The binder covers a patch of β-strands and adjoining loops, bordered by a helix, on the RNA-binding protein KhpA from a Desulfobacteraceae bacterium. It is a 118-residue nanobody, with three variable loops (CDR1 to CDR3) set on a framework.

Target sequence: MGSIPNLIRTIVEEIVDHPEQIQINEVKSSQVTVIELNIAKEDNGLLIGKKGKVITSLRNIVDAAIGKQGMAGRIYFQIIGL

Starting binder: EVQLQESGGGLVQAGGSLRLSCAASGSISRYDLAGWYRQAPGKQREVVAVITNDGITLYVDSVKGRFTISRDNAKNTVYLQMNSLKPEDTAVYYCNVQNSDGYSPEEWGKGTLVTVSS

Predicted structure:
Amino acid sequence: MGSIPNLIRTIVEEIVDHPEQIQINEVKSSQVTVIELNIAKEDNGLLIGKKGKVITSLRNIVDAAIGKQGMAGRIYFQIIGL
Amino acid sequence: EVQLQESGGGLVQAGGSLRLSCAASGSISRYDLAGWYRQAPGKQREVVAVITNDGITLYVDSVKGRFTISRDNAKNTVYLQMNSLKPEDTAVYYCNVQNSDGYSPEEWGKGTLVTVSS
Repeated sequence: MGSIPNLIRTIVEEIVDHPEQIQINEVKSSQVTVIELNIAKEDNGLLIGKKGKVITSLRNIVDAAIGKQGMAGRIYFQIIGL
Repeated sequence: EVQLQESGGGLVQAGGSLRLSCAASGSISRYDLAGWYRQAPGKQREVVAVITNDGITLYVDSVKGRFTISRDNAKNTVYLQMNSLKPEDTAVYYCNVQNSDGYSPEEWGKGTLVTVSS
């Protein structure tokens, strides 16, 4: 598990009520990586947060971490089922 | 924000072909990533193929050589050509678009059903 998926798991585990249902999948090639986050449906509200502030903050943190890597390729973070 | 509508699904025999289209209500040129995803009965939605604005593609191993993703920004449409279809390709197929800025959420379509009979 790469550093970005581990960061996402660490943050989301502290936000949701059902951390055992967190699934993070990474599909990648030499040029593109897609990271997919799945959580329990009943946790959607917790992940979104008031006025969407939690999910926006999560996306910003992940974006900053992706930018820091300085590696070739493009990394996309997607949250499935929201 | 754009709205997406998939089409082209249906019932097809194994070995057959289908072409899926994903029409956007507005410009998709600002969305660096476009993609097709599928959800088989009882499974989570998974990526099938993605394509960037400059034509870089990613396919899951199970569809490589059989499926081709493309995008036409002038027509605001994303396509998935599916050849040599197998029963395990049966799923609801969804398209999405995504900005790479980290702030904009993905925009998802409503899905189109593909059923591949043996």

All structures and binding outcomes here are computed, and none has been measured. Numbering runs sequentially along each chain rather than by an antibody scheme. Target residues are marked as such, and all others are the binder's. Each candidate is made from, and compared with, the incumbent, the best design so far.

## Candidate 1

Problem: Framework Asn96 has no steady contact, and Gly102 in CDR3 grazes the target's helix at Arg59 and Asp63. Is tyrosine in place of Asn96, with lysine in place of Gly102, positive, negative or null for affinity?

Solution: Negative, the prediction says. Tyr96 packs against and hydrogen-bonds to target Gln78, but Lys102 only skims the helix, and Asp32 loses its hydrogen bond to target Tyr76. New contacts alone do not guarantee a gain.

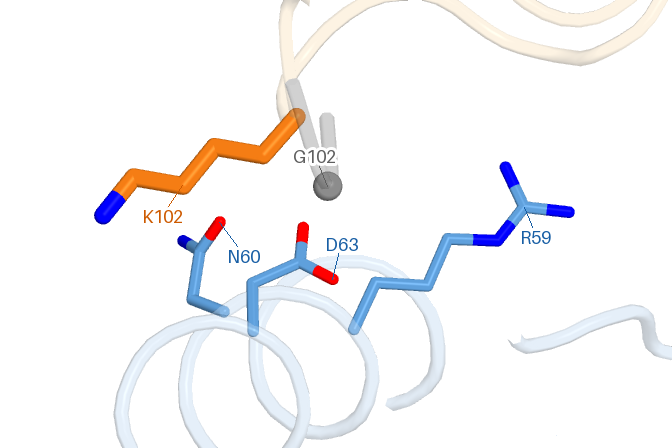
Lysine (orange) in place of Gly102 (gray), with target Arg59, Asn60 and Asp63 in blue. In every panel, a dashed line is a polar contact in that particular model; only those that persist from model to model count as bonds in the text.

## Candidate 2

Problem: In CDR3, Gly102 brushes the helix and Pro105 has no steady partner. What do proline in place of Gly102 and isoleucine in place of Pro105 do to the interaction?

Solution: Nothing notable is predicted, so the incumbent stays. Pro102 meets target Asn60 and Tyr103 meets target Thr56, while Ile105 stays free. The added contacts do not explain the tie.

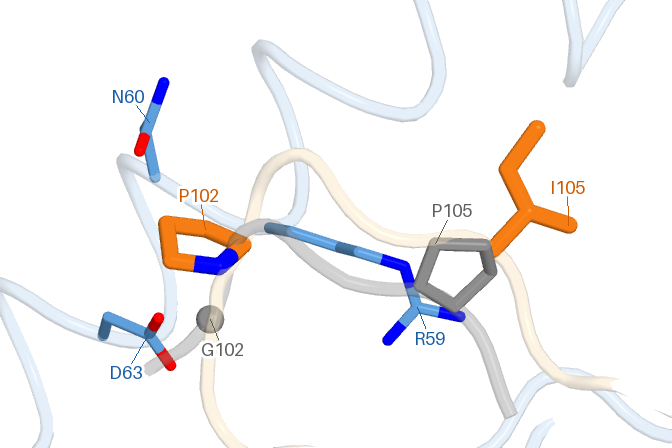
Proline in place of Gly102 and isoleucine in place of Pro105, with target Arg59, Asn60 and Asp63.

## Candidate 3

Problem: Asp32 in CDR1 hydrogen-bonds to target Tyr76, Asp54 in CDR2 has no steady contact, and Gly102 grazes the helix. Are leucine in place of Asp32, tyrosine in place of Asp54 and lysine in place of Gly102 worth it?

Solution: Probably not; binding is predicted to fall sharply. No reliable complex emerges. Leucine cannot make aspartate's hydrogen bond, but any of the mutations could be responsible.

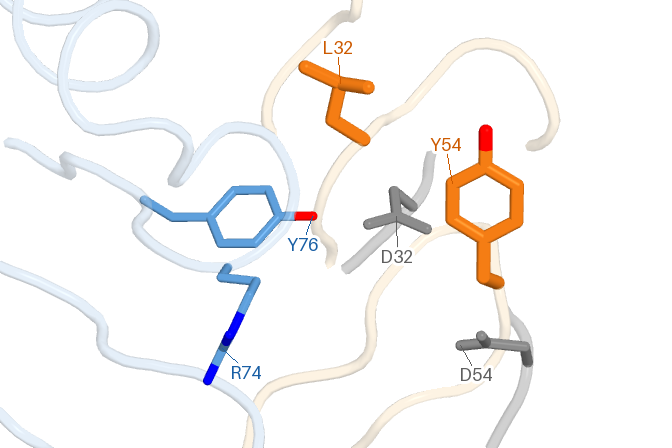
Leucine in place of Asp32 and tyrosine in place of Asp54, with target Arg74 and Tyr76.

## Candidate 4

Problem: Leu58 in CDR2 nestles against target Val27, Lys28, Ser29 and Val32. Asp32 bonds to target Tyr76, and Asn96 is free. Do asparagine in place of Asp32, arginine in place of Leu58 and glutamate in place of Asn96 leave binding intact?

Solution: No, predicted binding is badly impaired, and the binder's placement is uncertain. Charged arginine probably suits the valine-rich patch poorly.

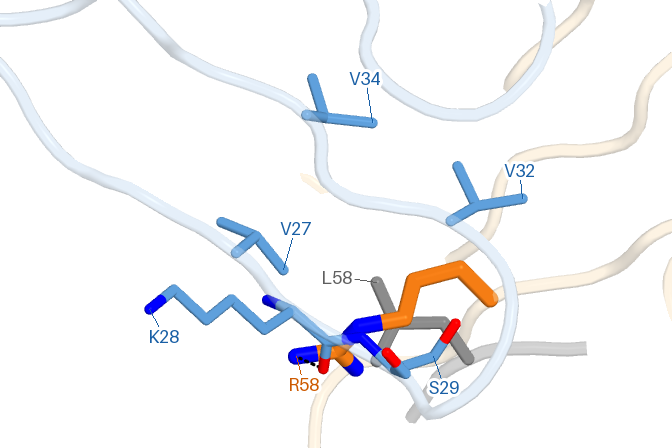
Arginine in place of Leu58, with target Val27, Lys28, Ser29 and Val32.

## Candidate 5

Problem: Gln98 in CDR3 hydrogen-bonds to target Gln78 and the backbone of target Phe77. Leu58 covers the valine patch, and Asn96 is free. Are tyrosine in place of Leu58, threonine in place of Asn96 and phenylalanine in place of Gln98 together beneficial, detrimental or neutral?

Solution: Strongly detrimental, as modelled, with no dependable arrangement to inspect. The rings may crowd the interface, and phenylalanine cannot supply glutamine's hydrogen bonds.

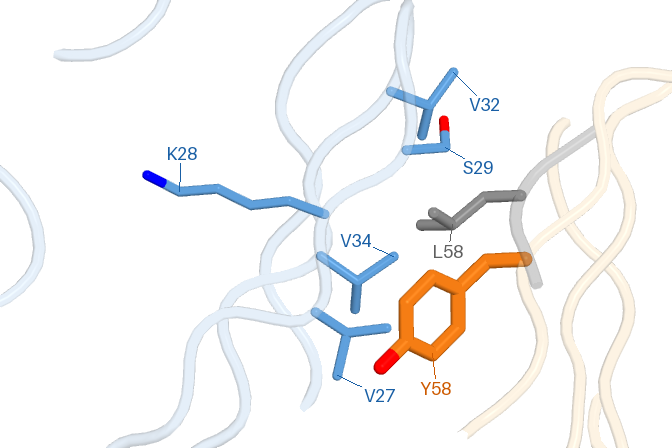
Tyrosine in place of Leu58, with target Val27, Lys28, Ser29 and Val32.

## Candidate 6

Problem: Asp32 bonds to target Tyr76, while Glu106 in CDR3 has no steady partner. How do you rate tryptophan in place of Asp32 with isoleucine in place of Glu106: positive, negative or null?

Solution: Negative, by a wide predicted margin. The binder cannot be placed with confidence, so crowding by tryptophan is only a guess.

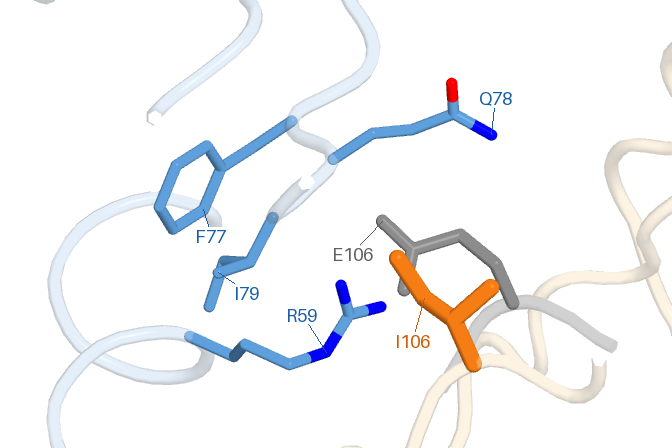
Isoleucine in place of Glu106, with target Arg59, Gln78 and Ile79.

## Candidate 7

Problem: With Asp32 still bonded to target Tyr76 and Glu106 unpaired, what do threonine in place of Asp32 and aspartate in place of Glu106 do to the interaction?

Solution: They are predicted to loosen it. Asp106 forms a salt bridge with target Arg59, while Thr32 hardly reaches target Tyr76. The charge pair may not repay the cost of shedding water.

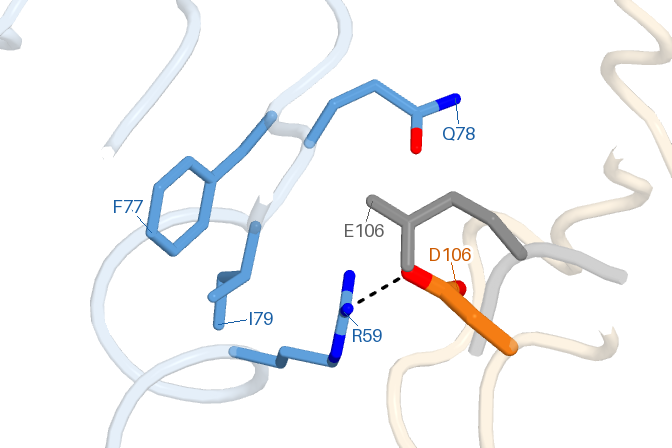
Aspartate in place of Glu106, with target Arg59, Gln78 and Ile79.

## Candidate 8

Problem: Ala34 in CDR1 and Glu106 lack steady contacts, and Gly102 skims the helix. Are leucine in place of Ala34, proline in place of Gly102 and asparagine in place of Glu106 worth making?

Solution: Probably, yes. A gain is predicted, and this becomes the incumbent. Pro102 rests on target Arg59 and Asn60. Asn106 and Asn96 hydrogen-bond to target Gln78, and Trp108 packs against it, although Gln98 loses its bond there and Asp32 its bond to target Tyr76. Since Pro102 also appears in the earlier tie, Asn106 or the noncontacting Leu34 may matter more, but neither is isolated.

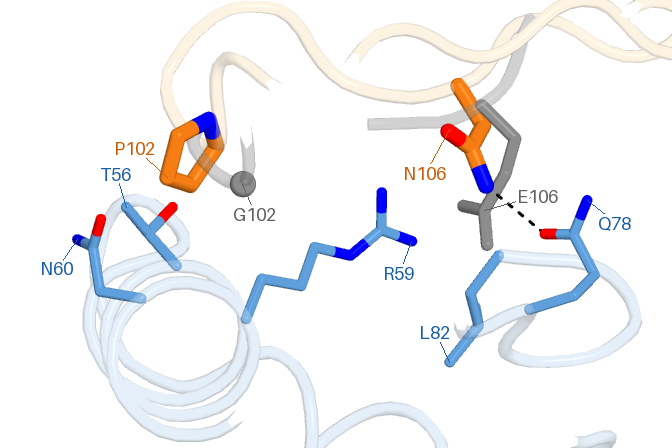
Proline in place of Gly102 and asparagine in place of Glu106, with target Arg59, Asn60 and Gln78, the old binder overlaid on the new pose.

## Candidate 9

Problem: Gln98 bonds to the backbone of target Phe77, Asp101 is free, and Pro105 grazes target Arg59. Do leucine in place of Gln98, glycine in place of Asp101 and serine in place of Pro105, all in CDR3, leave binding intact?

Solution: Yes, and predicted binding improves, so all three carry forward. Leu98 touches only lightly and Ser105 has no steady contact, but the Gly101 backbone hydrogen-bonds to target Asp63, and Asn106 gains a bond to the backbone of target Ile79. Removing a negative charge near target Asp63 may help the loop settle.

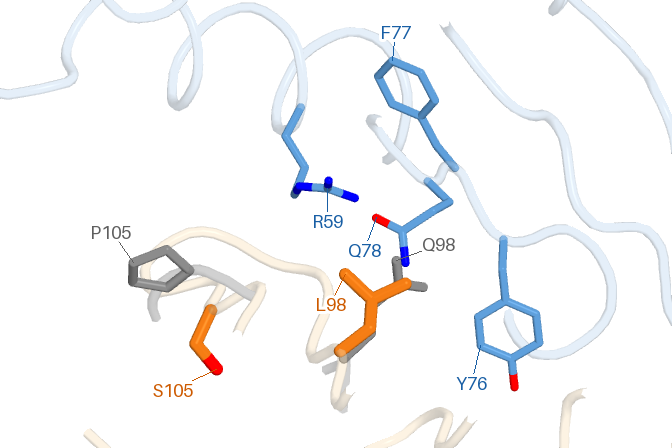
Leucine in place of Gln98 and serine in place of Pro105, with target Arg59, Phe77 and Gln78.

## Candidate 10

Problem: In CDR3, Asn99 brushes target Arg59, and Ser100 brushes target Arg59 and Asp63. Which label fits arginine in place of Asn99 with valine in place of Ser100: beneficial, detrimental or neutral?

Solution: Beneficial, by prediction, giving a new incumbent. Arg99 has no steady partner, and Val100 just reaches target Arg59, Asp63 and Tyr76. These contacts do not explain the gain.

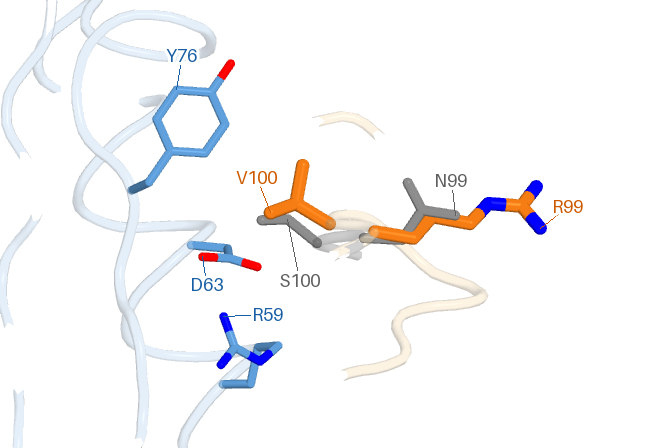
Valine in place of Ser100 and arginine in place of Asn99, with target Arg59, Asp63 and Tyr76.

## Candidate 11

Problem: Arg30 in CDR1 has no steady contact, and Val100 grazes the helix and target Tyr76. Is isoleucine in place of both Arg30 and Val100 positive, negative or null for affinity?

Solution: Positive, as computed, and both mutations are kept. Ile30 stays free, Ile100 packs against target Asp63, and Trp108 gains contact with target Gly81 and Leu82. The larger side chain at 100 may close a gap against the helix.

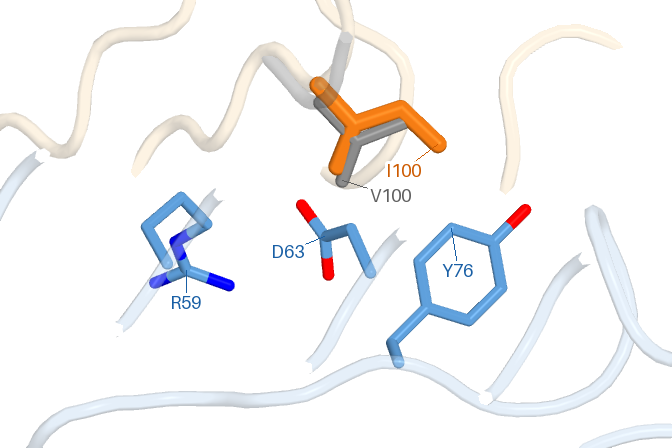
Isoleucine in place of Val100, with target Arg59, Asp63 and Tyr76.

## Candidate 12

Problem: Leu98 lightly touches target Arg59 and target Tyr76 through Gln78. Asn106 hydrogen-bonds to target Gln78 and the backbone of target Ile79 and Leu82. What do phenylalanine in place of Leu98 and threonine in place of Asn106 do to the interaction?

Solution: They are expected to loosen it greatly. Phe98 lies against target Tyr76 and Gln78, but Thr106 merely grazes the latter. Threonine probably lacks the reach and bonding groups to replace the amide.

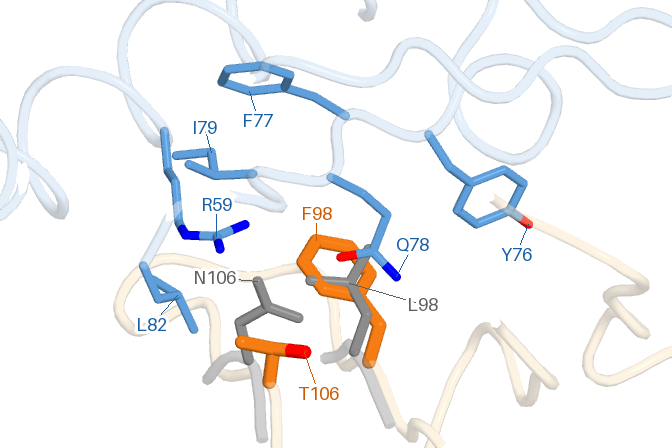
Phenylalanine in place of Leu98 and threonine in place of Asn106, with target Tyr76, Gln78, Ile79 and Leu82.

## Candidate 13

Problem: Leu34 has no steady contact, Ser104 in CDR3 brushes target Arg59, and Asn106 holds its hydrogen bonds. Are alanine in place of Leu34, glycine in place of Ser104 and aspartate in place of Asn106 worthwhile?

Solution: Probably not; a steep fall is predicted. Ala34 and Gly104 find no partners, and Asp106 trades the hydrogen bonds for a salt bridge with target Arg59. Aspartate resembles asparagine in shape but lacks its hydrogen-bond donor, which may be what this site needs.

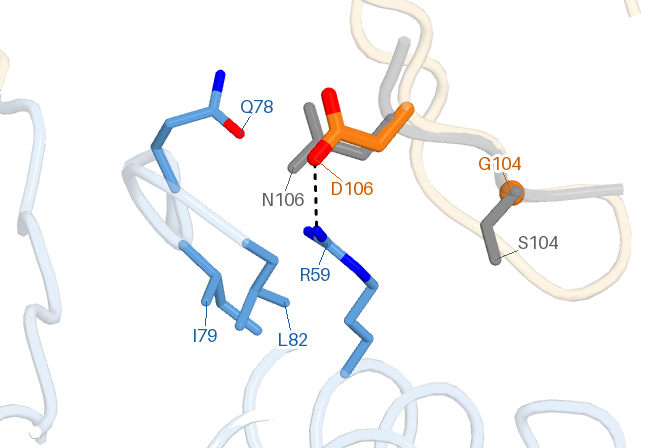
Aspartate in place of Asn106 and glycine in place of Ser104, with target Arg59, Gln78, Ile79 and Leu82.

## Candidate 14

Problem: In CDR2, Thr52 rests on target Tyr76 and Ile56 on target Gln31 and Val32. Framework Asn96 bonds to target Gln78. Does binding stay intact with lysine in place of Thr52, histidine in place of Ile56 and glycine in place of Asn96?

Solution: No, modelled binding suffers heavily. Lys52 bonds to the backbone of target Gly73, His56 keeps only target Gln31, and Gly96 loses contact. Tyr37 and Arg45 also leave target Ile80, suggesting that the binder shifts.

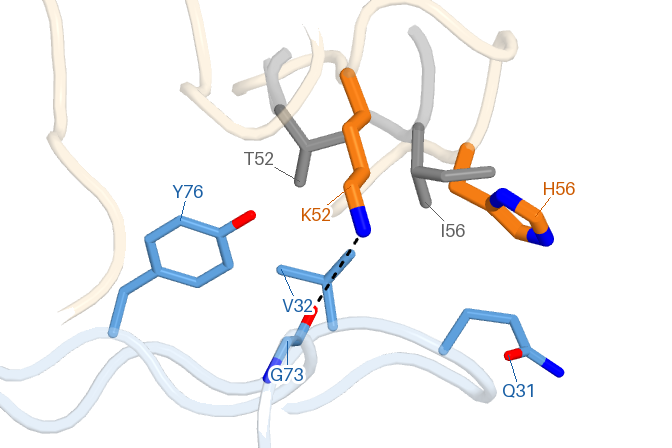
Histidine in place of Ile56 and lysine in place of Thr52, with target Gln31, Val32, Gly73 and Tyr76.

## Candidate 15

Problem: Leu33 in CDR1 lies against target Tyr76, while Asn96 and Asn106 both bond to target Gln78. Are methionine in place of Leu33, tryptophan in place of Asn96 and threonine in place of Asn106 beneficial, detrimental or neutral?

Solution: Highly detrimental in the prediction, which yields no trustworthy complex. Removing both amides plausibly dismantles the network around target Gln78.

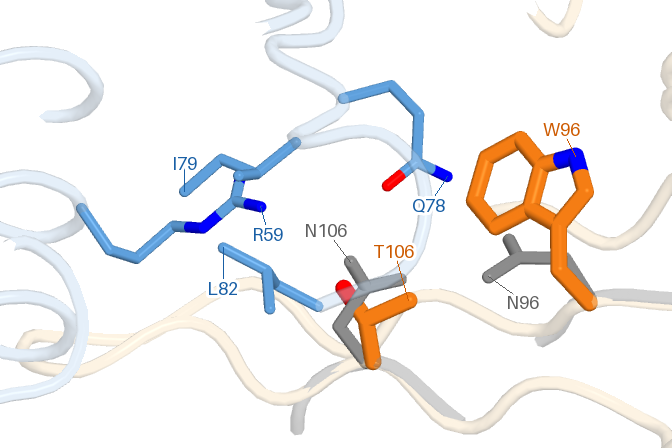
Threonine in place of Asn106 and tryptophan in place of Asn96, overlaid on the incumbent's pose, with target Gln78, Ile79 and Leu82.

## Candidate 16

Problem: Thr52 meets target Tyr76, Thr57 grazes target Ser29, and Leu58 covers the valine patch. How do you rate lysine in place of Thr52, isoleucine in place of Thr57 and asparagine in place of Leu58: positive, negative or null?

Solution: Negative, with a large computed loss. Lys52 again bonds to target Gly73, Ile57 is free, and Asn58 keeps only target Ser29. Val47 also loses its backbone hydrogen bond to target Glu36. Lost hydrophobic packing at 58 is a likely contributor.

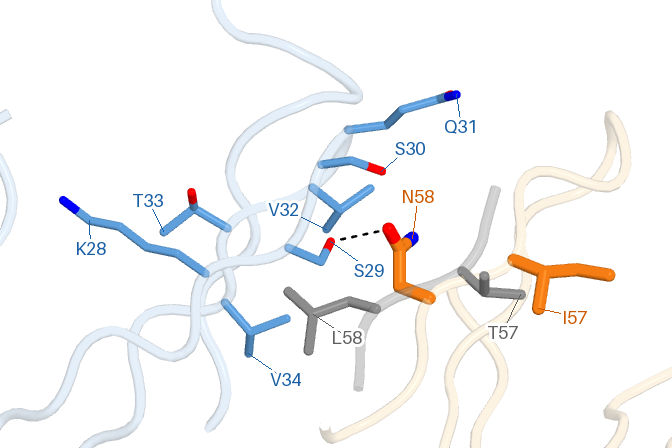
Asparagine in place of Leu58 and isoleucine in place of Thr57, with target Lys28, Ser29 and Val32.

## Candidate 17

Problem: Leu33 sits on target Tyr76 and Leu58 on the valine patch. What do tryptophan in place of Leu33 and threonine in place of Leu58 do to the interaction?

Solution: They loosen the predicted interaction severely, leaving the binder's position unresolved. Tryptophan may be too large for its site, or threonine too short and polar for the patch.

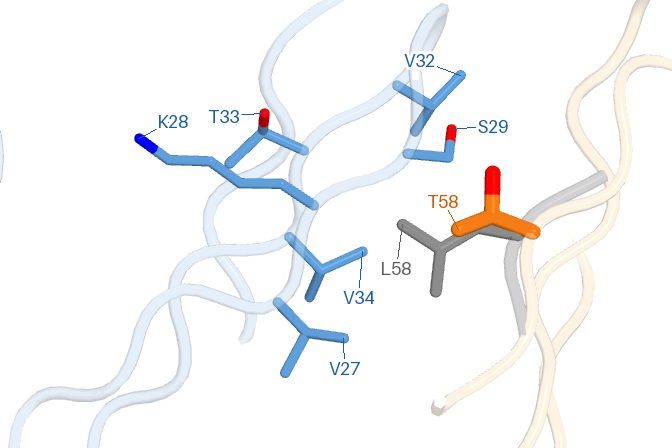
Threonine in place of Leu58, overlaid on the incumbent's pose, with target Val27, Lys28, Ser29 and Val32.

## What the target wants

Candidate 11 is the best design overall, with a confidently modelled interface and far better predicted binding than the start. It carries the mutations to Ile30, Leu34, Leu98, Arg99, Ile100, Gly101, Pro102, Ser105 and Asn106.

Final binder: EVQLQESGGGLVQAGGSLRLSCAASGSISIYDLLGWYRQAPGKQREVVAVITNDGITLYVDSVKGRFTISRDNAKNTVYLQMNSLKPEDTAVYYCNVLRIGPYSSNEWGKGTLVTVSS

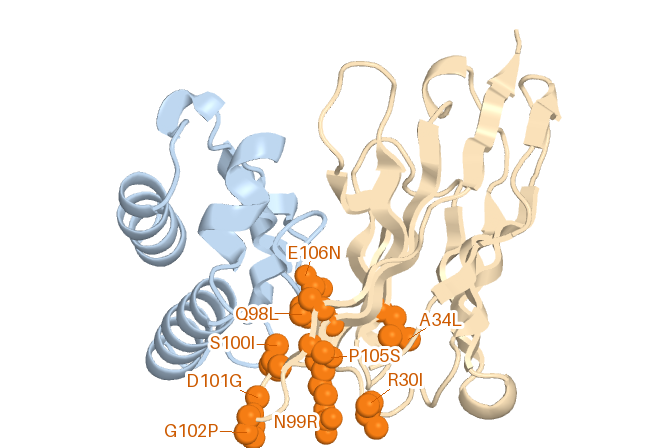
The final complex, with the target pale blue, the binder pale orange and the changed side chains as orange spheres.

The predictions favor aliphatic side chains over the target's valines: Val47 on target Val27, Val50 on target Val34, and Ile56 and Leu58 on target Val32. They also favor keeping Leu33 and Thr52 against target Tyr76.

Around target Gln78, they favor neutral hydrogen-bonding groups from Tyr37, Asn96 and Asn106. Asn106 also reaches the backbone of target Ile79 and Leu82, while framework Trp108 covers the end of the target chain. Beside target Asp63 on the helix, the favored CDR3 offers Ile100 and an uncharged Gly101.

The predictions disfavor candidates that replace Leu58 with a charged, polar or aromatic residue, enlarge Leu33, put rings at 96 or 98, or place aspartate or threonine at 106. Every candidate that replaces Asp32 also fares worse, although its hydrogen bond appears dispensable. Because every mutation comes with others, these preferences are inferences from combinations.